# Designing a minibinder for dynactin subunit 5

The target is dynactin subunit 5 from Dikarya, possibly just one domain of the protein, and the binder is an 84-residue minibinder. All structures and outcomes here are computed predictions, untested by experiment.

Target sequence: MEAGESTTRPPPTPSARPGEYIQTTATGNKISRRAIIYGASNIVLGGKCTIHSDVMIRGDLTRVVRATSDGSMPKNESSSSVVIVTGRYVSLGEGTVVRPPCKTYQGVFSYFPMRLGDYVHIGAHSVIEAAQIGHRVRIGDRCIIVR

Starting design: SLPPVTLNGFTVTPLFQKAIEKEDYVDVTNAYELETPRGEVYPVIVLDEGPLPESPEELEAFLREEREEALETIDRFILERMNQ

Predicted complex (target, then binder):
């Protein structure tokens, strides 16, 4: 019987948190439970990648093309569901944002898919908004990478 | 070296441009320092890929155009992603 119990619950202690990472069995990726991942079905990690806490990955930013001025319809770019793909051994530091680049050209807005190579190491609190990053690239903390 | 450029109160200072030829293409890295109106400083890298050059003159022309396009990219990034 809980009658008469006051609401005296203490704040959660730091030691009550679960382990910080989920490790995928098939690909060996290590993904922080605090990572913020949108559109996971559109994201392909190459394996053995590490995604640290508070990383935001915007796989929801799909290519959108609207032909408003000439009336023609562009090809259906949604037939390609992959928005962000990485190679193997990619590390994304705490708080880093990974999002597709975008462009508005003559009134037509679109996001463009991203590709990161193998062995890409990105530090903490960086912003990656580039269509392509090569292999074996090391980027530090608080860096902005665009295309 | 190239002079700093002021974009919407941000100071953009070119640091270097590097080109590395790969098997099928050339990787270009344009590096900048970006300073916000509040004095926060960020390294900014603008990446691009180009066709393998057939001559040194082709490479130099491509790199020159890339430097101009990189500043335009930074300007757009400031307007769309950095509210101050």
């Amino acid at each position: 019987m809980e009658a008469g119990e006051s609401t005296t619950r203490p704040p959660p202690t730091p030691s009550a948190r679960p382990g910080e990472y989920i490790q995928t069995t098939a690909t060996g990726n290590k993904i922080s439970r605090r990572a913020i991942i949108y559109g996971a079905s559109n994201i392909v990690l190459g394996g053995k990648c590490t995604i640290h806490s508070d990383v935001m990955i915007r796989g929801d930013l799909t290519r959108v093309v609207r032909a408003t001025s000439d009336g023609s319809m562009p090809k259906n770019e949604s037939s390609s569901s992959v928005v962000i793909v990485t190679g193997r051994y990619v590390s994304l530091g705490e708080g880093t944002v990974v999002r597709p680049p975008c462009k508005t050209y003559q009134g037509v807005f679109s996001y463009f898919p991203m590709r990161l190579g193998d062995y890409v190491h990105i530090g903490a609190h960086s912003v990656i908004e580039a269509a392509q990053i090569g292999h074996r690239v090391r980027i530090g903390d608080r860096c902005i990478i665009v295309r | 070296s190239l002079p700093p450029v002021t974009l919407n109160g941000f100071t953009v200072t070119p640091l270097f441009q590097k080109a590395i030829e790969k098997e099928d293409y050339v990787d270009v890295t344009n590096a900048y320092e970006l300073e916000t109106p509040r004095g926060e400083v960020y390294p900014v890298i603008v990446l691009d890929e180009g066709p393998l050059p057939e001559s040194p003159e082709e490479l130099e022309a491509f790199l020159r155009e890339e430097r101009e396009e990189a500043l335009e990219t930074i300007d757009r990034f400031i307007l769309e992603r950095m509210n101050q």

The binder's fourth strand lies alongside a strand of the target. Backbone hydrogen bonds join binder Pro43, Ile45 and Leu47 to target Ile144 and Val146, while binder Tyr42, Val44 and Val46 pack on the same stretch. Binder Asp48 forms a salt bridge with target Arg147.

The binder's helix adds to this surface. Its Thr73, Phe77 and Met82 meet a hydrophobic patch made of target Val127, Ile144 and Val146, and its Arg81 pairs with target Glu129.

Each design below alters the reference, meaning the best design so far, and is compared with it. Replacements are always in the binder.

## 1. Arginine in place of Pro43

Pro43, in the pairing strand, packs on target Cys143 and makes a backbone hydrogen bond with target Ile144. According to the structural model, arginine here increases binding to the target, and this design becomes the reference.

Arg43 keeps those contacts and adds a backbone hydrogen bond with target Arg142. Proline has no amide hydrogen to donate, so removing it probably lets the strand pairing extend.

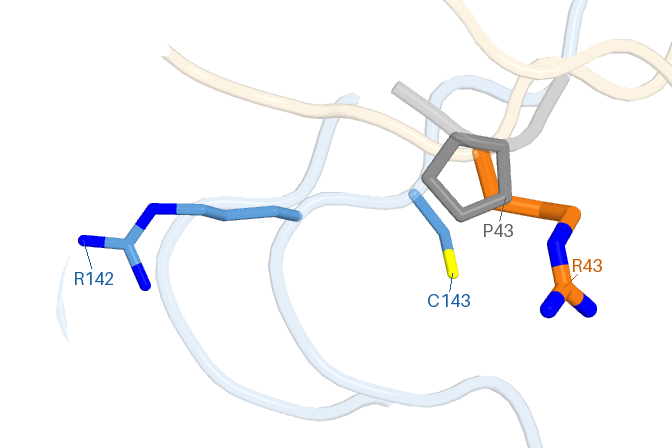
Arginine in place of Pro43 beside target Arg142 and Cys143, with the old side chain gray, the new one orange and target residues blue. Throughout, dashed lines are the polar contacts of just the one model drawn; the text follows the consensus of the predictions, so the two can differ.

## 2. Lysine in place of Arg43

Arg43 bonds through its backbone to target Arg142 and Ile144 and rests on Cys143. The change to lysine does not appreciably alter the binder's predicted affinity, so arginine stays.

Lys43 makes the same contacts. This fits a benefit that comes from the backbone, although both residues are long and positive, so a side-chain contribution remains possible.

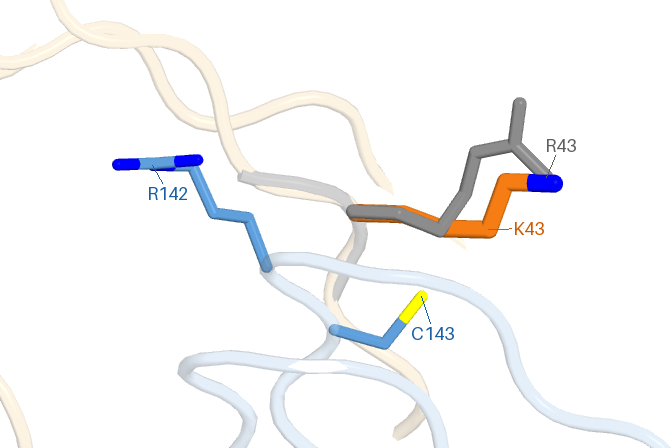
Lysine in place of Arg43, with target Arg142 and Cys143.

## 3. Histidine in place of Arg81, phenylalanine in place of Met82

In the helix, Arg81 forms a salt bridge with target Glu129 and packs on target Arg99 despite their like charges. Met82 now only grazes target Ile144. The computed outcome for engagement of the target is essentially no change, and neither replacement is kept.

His81 gives up the salt bridge and packs on target Val127, while Phe82 packs on Ile144. Binder Glu80 now pairs with target Arg99 but also lies near the negative Glu129. Gains and losses may simply cancel.

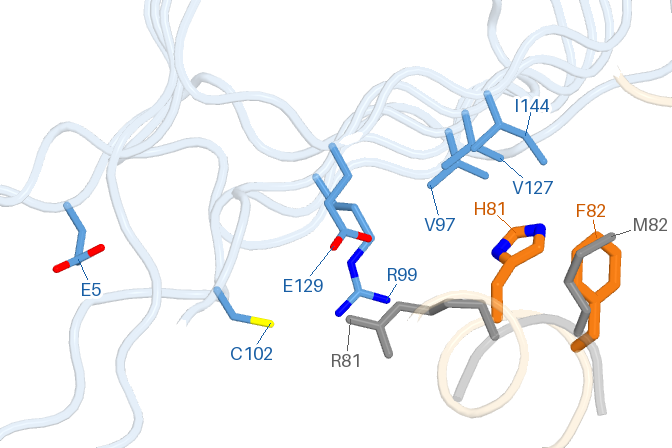
Histidine in place of Arg81 and phenylalanine in place of Met82, with target residues including Arg99, Val127, Glu129 and Ile144.

## 4. Lysine in place of Tyr42

Tyr42, on the pairing strand, packs against target Arg142 and Ile144. In the model, lysine at this position decreases binding, and the reference keeps tyrosine.

Lys42 makes only faint contact with either residue. A broad ring can cover both an arginine and a branched hydrophobic side chain, which a thin, flexible lysine probably cannot. Its positive charge is also an unlikely match for Arg142.

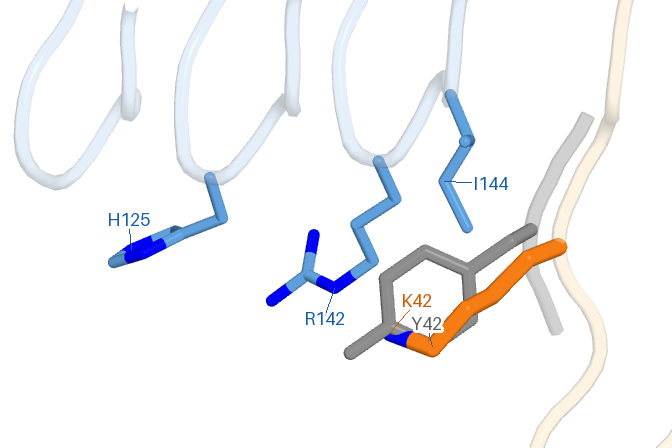
Lysine in place of Tyr42, with target His125, Arg142 and Ile144.

## 5. Glutamate in place of Phe77

Phe77 reaches from the helix onto target Val127, Ile144 and Val146. The change to glutamate decreases the binder's predicted affinity and is dropped.

Glu77 loses that packing and sits near target Glu129, which carries the same charge. Binder Ile78 comes to pack on Ile144 and Val146, apparently without making up the difference. The likely cost is poorer cover of the hydrophobic patch, compounded by repulsion.

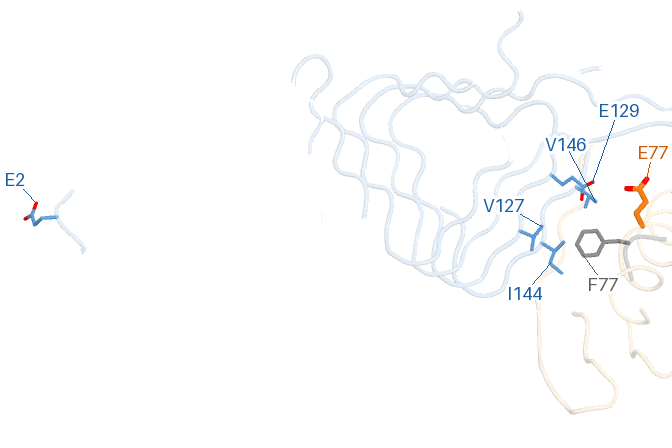
Glutamate in place of Phe77, with target residues including Val127, Glu129, Ile144 and Val146.

## 6. Isoleucine in place of Val44, leucine in place of Phe77

Strand residue Val44 packs on target Ile144, which Phe77 also covers along with Val127 and Val146. The predicted outcome for target engagement is a large loss, and the reference stands.

Ile44 still packs on Ile144, but Leu77 reaches only Val146. The smaller leucine may be unable to span the patch, though crowding by the larger isoleucine could also contribute.

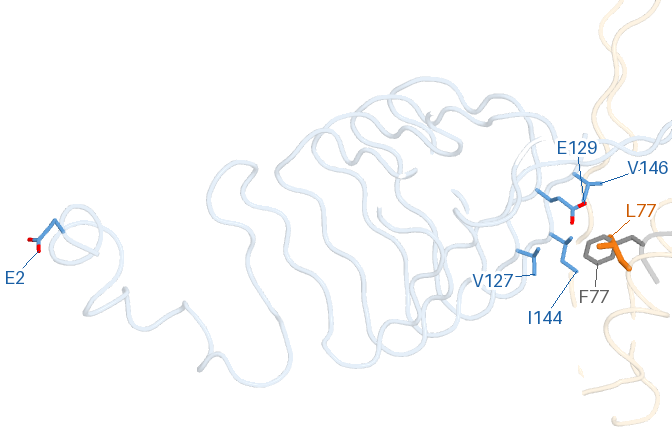
Leucine in place of Phe77, with target residues including Val127, Ile144 and Val146.

## 7. Isoleucine in place of Glu40

Glu40 lies early in the pairing strand and has no lasting contact with the target. According to the model, isoleucine here increases binding. The new reference carries both Ile40 and Arg43.

Ile40 only brushes target Arg142, which hardly explains the gain. Side chains that branch at the beta carbon tend to favor strands, so isoleucine may steady this end of the pairing.

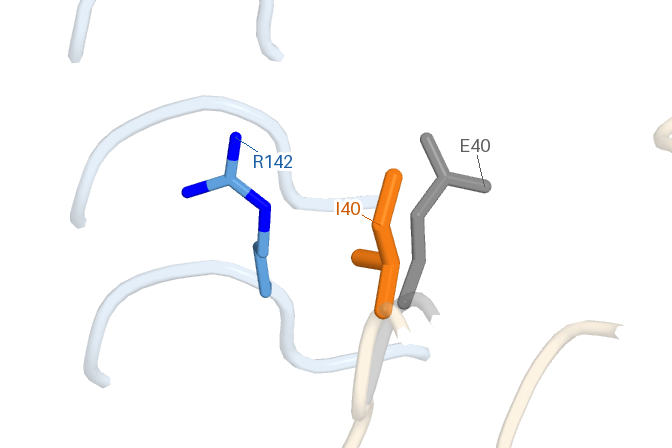
Isoleucine in place of Glu40, with target Arg142.

## 8. Leucine in place of Tyr42, tryptophan in place of Val44

These strand neighbors both pack on target Ile144, and Tyr42 also covers Arg142. Together the replacements sharply decrease predicted affinity, and both are discarded.

The model finds no reliable placement for this binder, so its contacts cannot be interpreted. Losing the ring at 42 or forcing a bulky one into 44 could each disturb the fit.

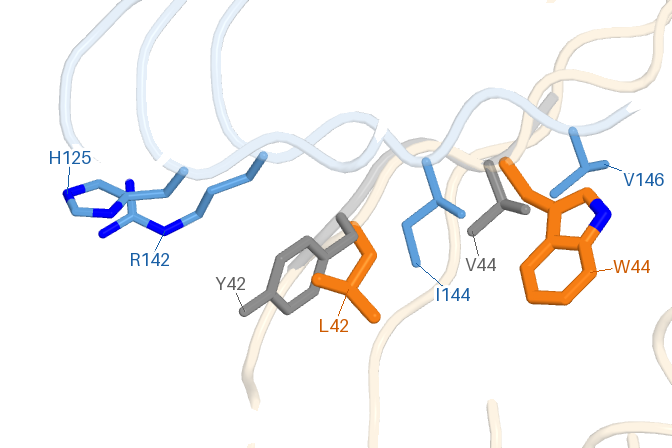
Leucine in place of Tyr42 and tryptophan in place of Val44, with target His125, Arg142, Ile144 and Val146.

## 9. Tryptophan in place of Tyr42, tyrosine in place of Leu47

Tyr42 covers target Arg142 and Ile144. Farther along the strand, Leu47 packs on target Ile145 and bonds through its backbone to Val146. The computed result is a large loss of engagement, so the reference is unchanged.

Trp42 keeps the old contacts and adds target His125, Tyr47 does what leucine did, and binder Ile40 packs on Arg142. The contacts do not explain the loss. Either larger ring might strain the fit, and touching more of the target is no guarantee of a better prediction.

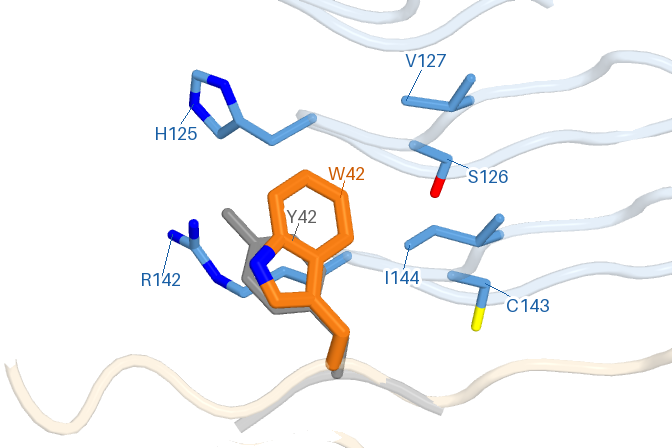
Tryptophan in place of Tyr42, with target residues including His125, Arg142 and Ile144.

## 10. Arginine in place of Asn8, leucine in place of Asn83

Both asparagines sit in loops, without persistent contact with the target. In the structural model, the pair of replacements increases binding. Arg8 and Leu83 join Ile40 and Arg43 in the reference.

Neither new residue holds a contact with the target, so the interface offers no explanation. An effect on the binder's own fold is possible, and the gain cannot be assigned to either replacement alone.

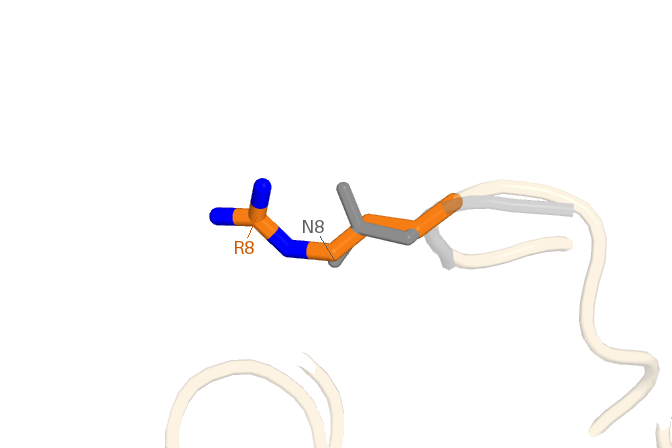
Arginine in place of Asn8, with no target residue near enough to show.

## 11. Valine in place of Ile45

At the center of the pairing strand, Ile45 makes backbone hydrogen bonds with target Ile144 and Val146 and packs on Ile145. The change to valine leaves predicted affinity about the same, and isoleucine stays.

Val45 preserves all these contacts. Both residues are hydrophobic and suit strands, so the extra carbon of isoleucine seems to matter little.

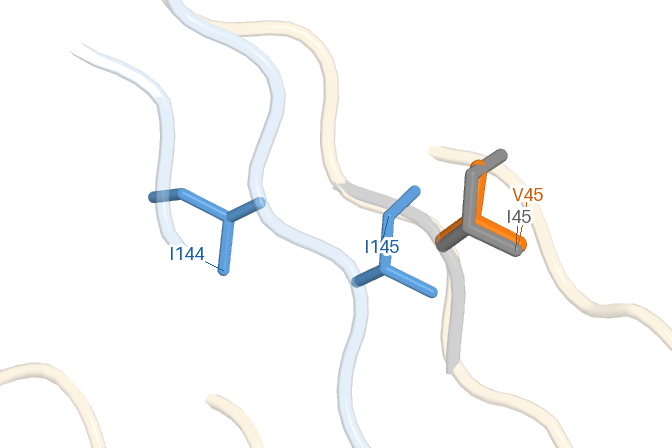
Valine in place of Ile45, with target Ile144 and Ile145.

## 12. Isoleucine in place of Thr13, histidine in place of Arg81

Thr13, in the second strand, makes no regular target contact, whereas Arg81 pairs with target Glu129 and leans on Arg99. The predicted outcome for engagement is a loss, and the pair is set aside.

Ile13 stays off the target. His81 packs on Arg99 and hydrogen-bonds to it, but the salt bridge is gone. That may be the cost, since binder Glu80 gains no compensating bridge as it does in design 3. An effect of Ile13 cannot be excluded.

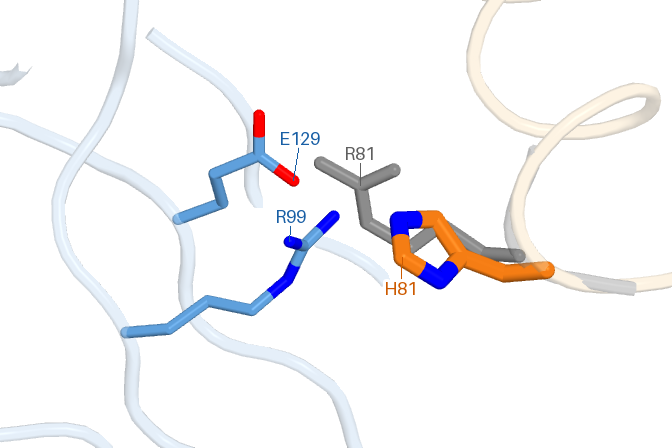
Histidine in place of Arg81, with target Arg99 and Glu129.

## 13. Phenylalanine in place of Met82

In the current reference, Met82 at the end of the helix no longer keeps contact with the target. According to the model, phenylalanine here decreases binding, so methionine remains.

Phe82 scarcely reaches target Ile144, and the neighboring Arg81 loses its salt bridge with target Glu129. The ring may shift the helix end, trading a useful charge pair for marginal packing. The same replacement is tolerated in design 3, where it packs better and other contacts rearrange.

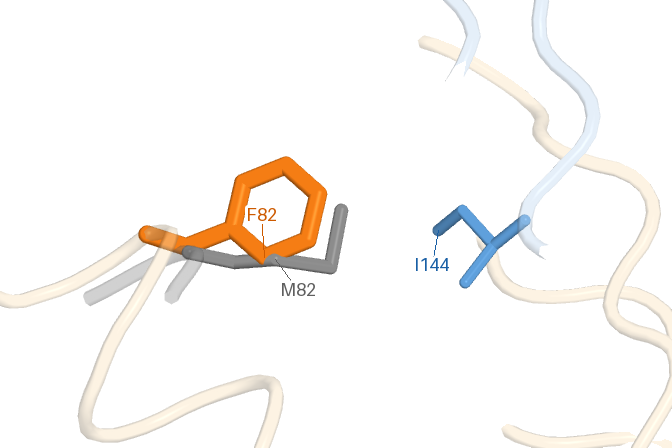
Phenylalanine in place of Met82, with target Ile144.

## 14. Phenylalanine in place of Glu21

Glu21, in the second strand, lies outside the interface. The change makes no clear difference to predicted affinity and is not adopted.

Phe21 is also clear of the target, so its ring presumably has no target surface to cover.

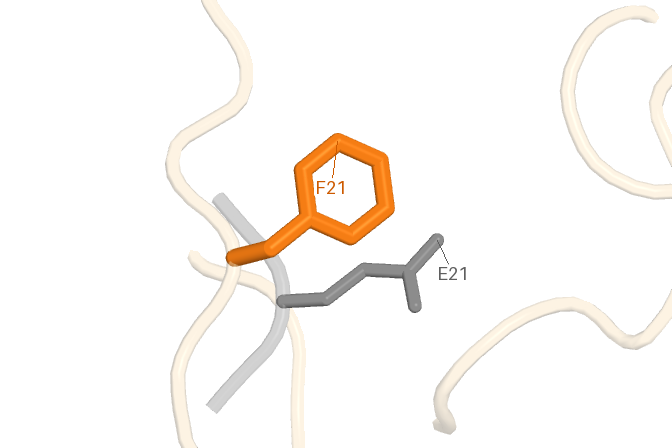
Phenylalanine in place of Glu21, with no target residue within drawing range.

## 15. Valine in place of Thr6, leucine in place of Glu33

Thr6 in the first strand and Glu33 in the third have no stable target contacts. The computed outcome for engagement is about even, and the reference holds.

Neither new side chain engages the target, which probably explains why the added hydrophobicity brings nothing.

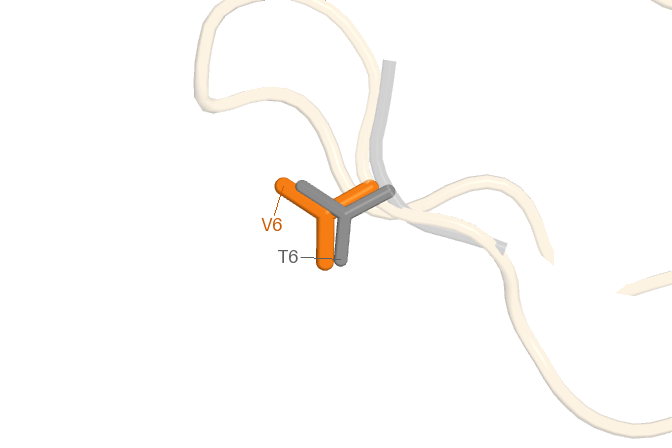
Valine in place of Thr6, with no target residue close enough to appear.

## 16. Phenylalanine in place of Tyr42, tyrosine in place of Phe77

Tyr42 lies on target Arg142 and Ile144, and Phe77 on Val127, Ile144 and Val146. In the model, exchanging these rings decreases binding, and the originals stay.

Phe42 retains the contacts of tyrosine, but Tyr77 loses Val127, as glutamate and leucine do at this position. Its hydroxyl may suit the hydrophobic patch poorly, although removing the hydroxyl at 42 could matter too.

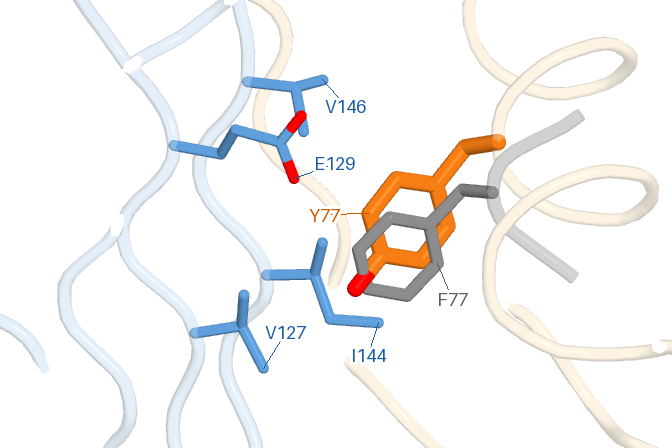
Tyrosine in place of Phe77, with target Val127, Glu129, Ile144 and Val146.

## 17. Valine in place of Ile45, alanine in place of Gly50

Ile45 pairs with target Ile144 and Val146 and packs on Ile145, while Gly50, later in the strand, holds no target contact. The replacements do not noticeably alter predicted affinity, and neither is carried forward.

Val45 again reproduces the contacts of isoleucine, and Ala50 stays off the target. Both appear to be tolerated.

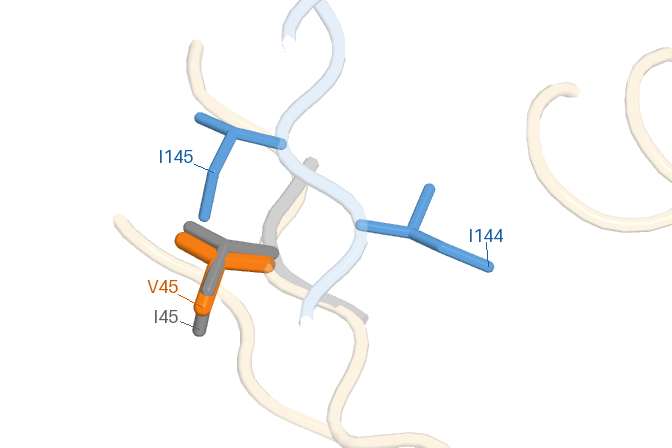
Valine in place of Ile45, shown against target Ile144 and Ile145.

## 18. Arginine in place of Pro56

Pro56 sits at the start of the helix, away from the interface. The predicted outcome for engagement is effectively no change, so proline remains.

Arg56 makes no sustained target contact. Unlike the same replacement at 43, this one has no target strand beside it, which likely leaves a freed backbone amide nothing on the target to bond with.

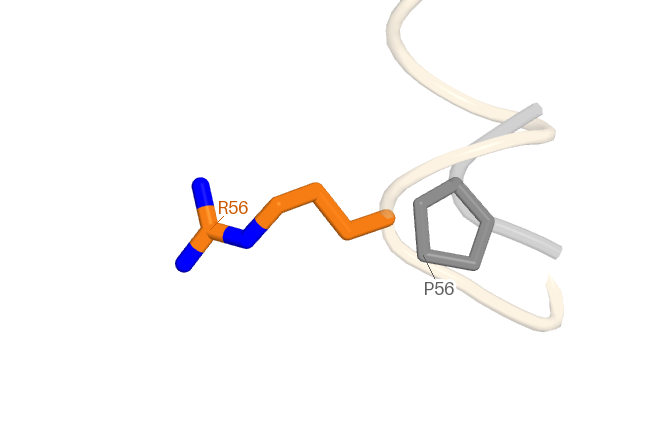
Arginine in place of Pro56, with no target residue nearby to draw.

## The final design

The best design overall is design 10, with arginine in place of Asn8, isoleucine in place of Glu40, arginine in place of Pro43 and leucine in place of Asn83. It is predicted to bind far better than the starting design, and its interface is modelled with confidence.

Final sequence: SLPPVTLRGFTVTPLFQKAIEKEDYVDVTNAYELETPRGIVYRVIVLDEGPLPESPEELEAFLREEREEALETIDRFILERMLQ

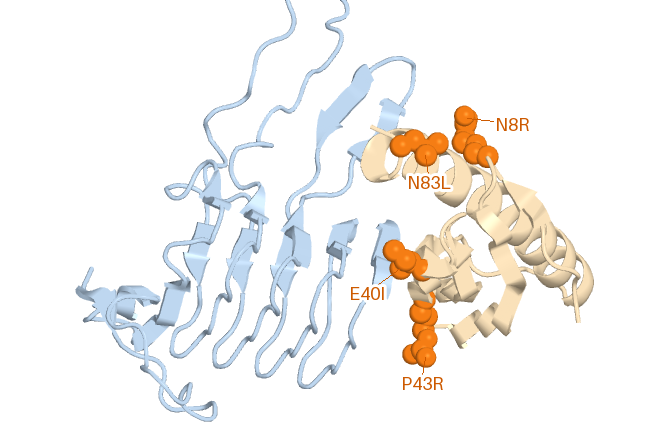
The final complex, with the target pale blue, the binder pale orange and the side chains that differ from the start as orange spheres.

## What this target wants from a binder

The predictions favor a binder strand paired along target Arg142 to Val146, with backbone hydrogen bonds from binder positions 43, 45 and 47. Arginine or lysine suits 43, probably because either supplies the amide hydrogen that proline lacks. Isoleucine and valine serve about equally at 45. Val44, Val46 and Leu47 provide hydrophobic packing, and designs that enlarge 44 or 47 fare much worse, though always alongside another replacement. Isoleucine is preferred to glutamate at 40, while the gain from Arg8 and Leu83 together remains unexplained.

Around that strand, the predictions favor tyrosine at 42, over target Arg142 and Ile144, and phenylalanine at 77, spanning target Val127, Ile144 and Val146 with Thr73 alongside. Every design that changes either ring does worse. Arginine at 81 is worth keeping for its salt bridge with target Glu129. The things to avoid are proline at 43, lysine at 42, a negative charge at 77, and a bulky ring at 82 that costs Arg81 its partner.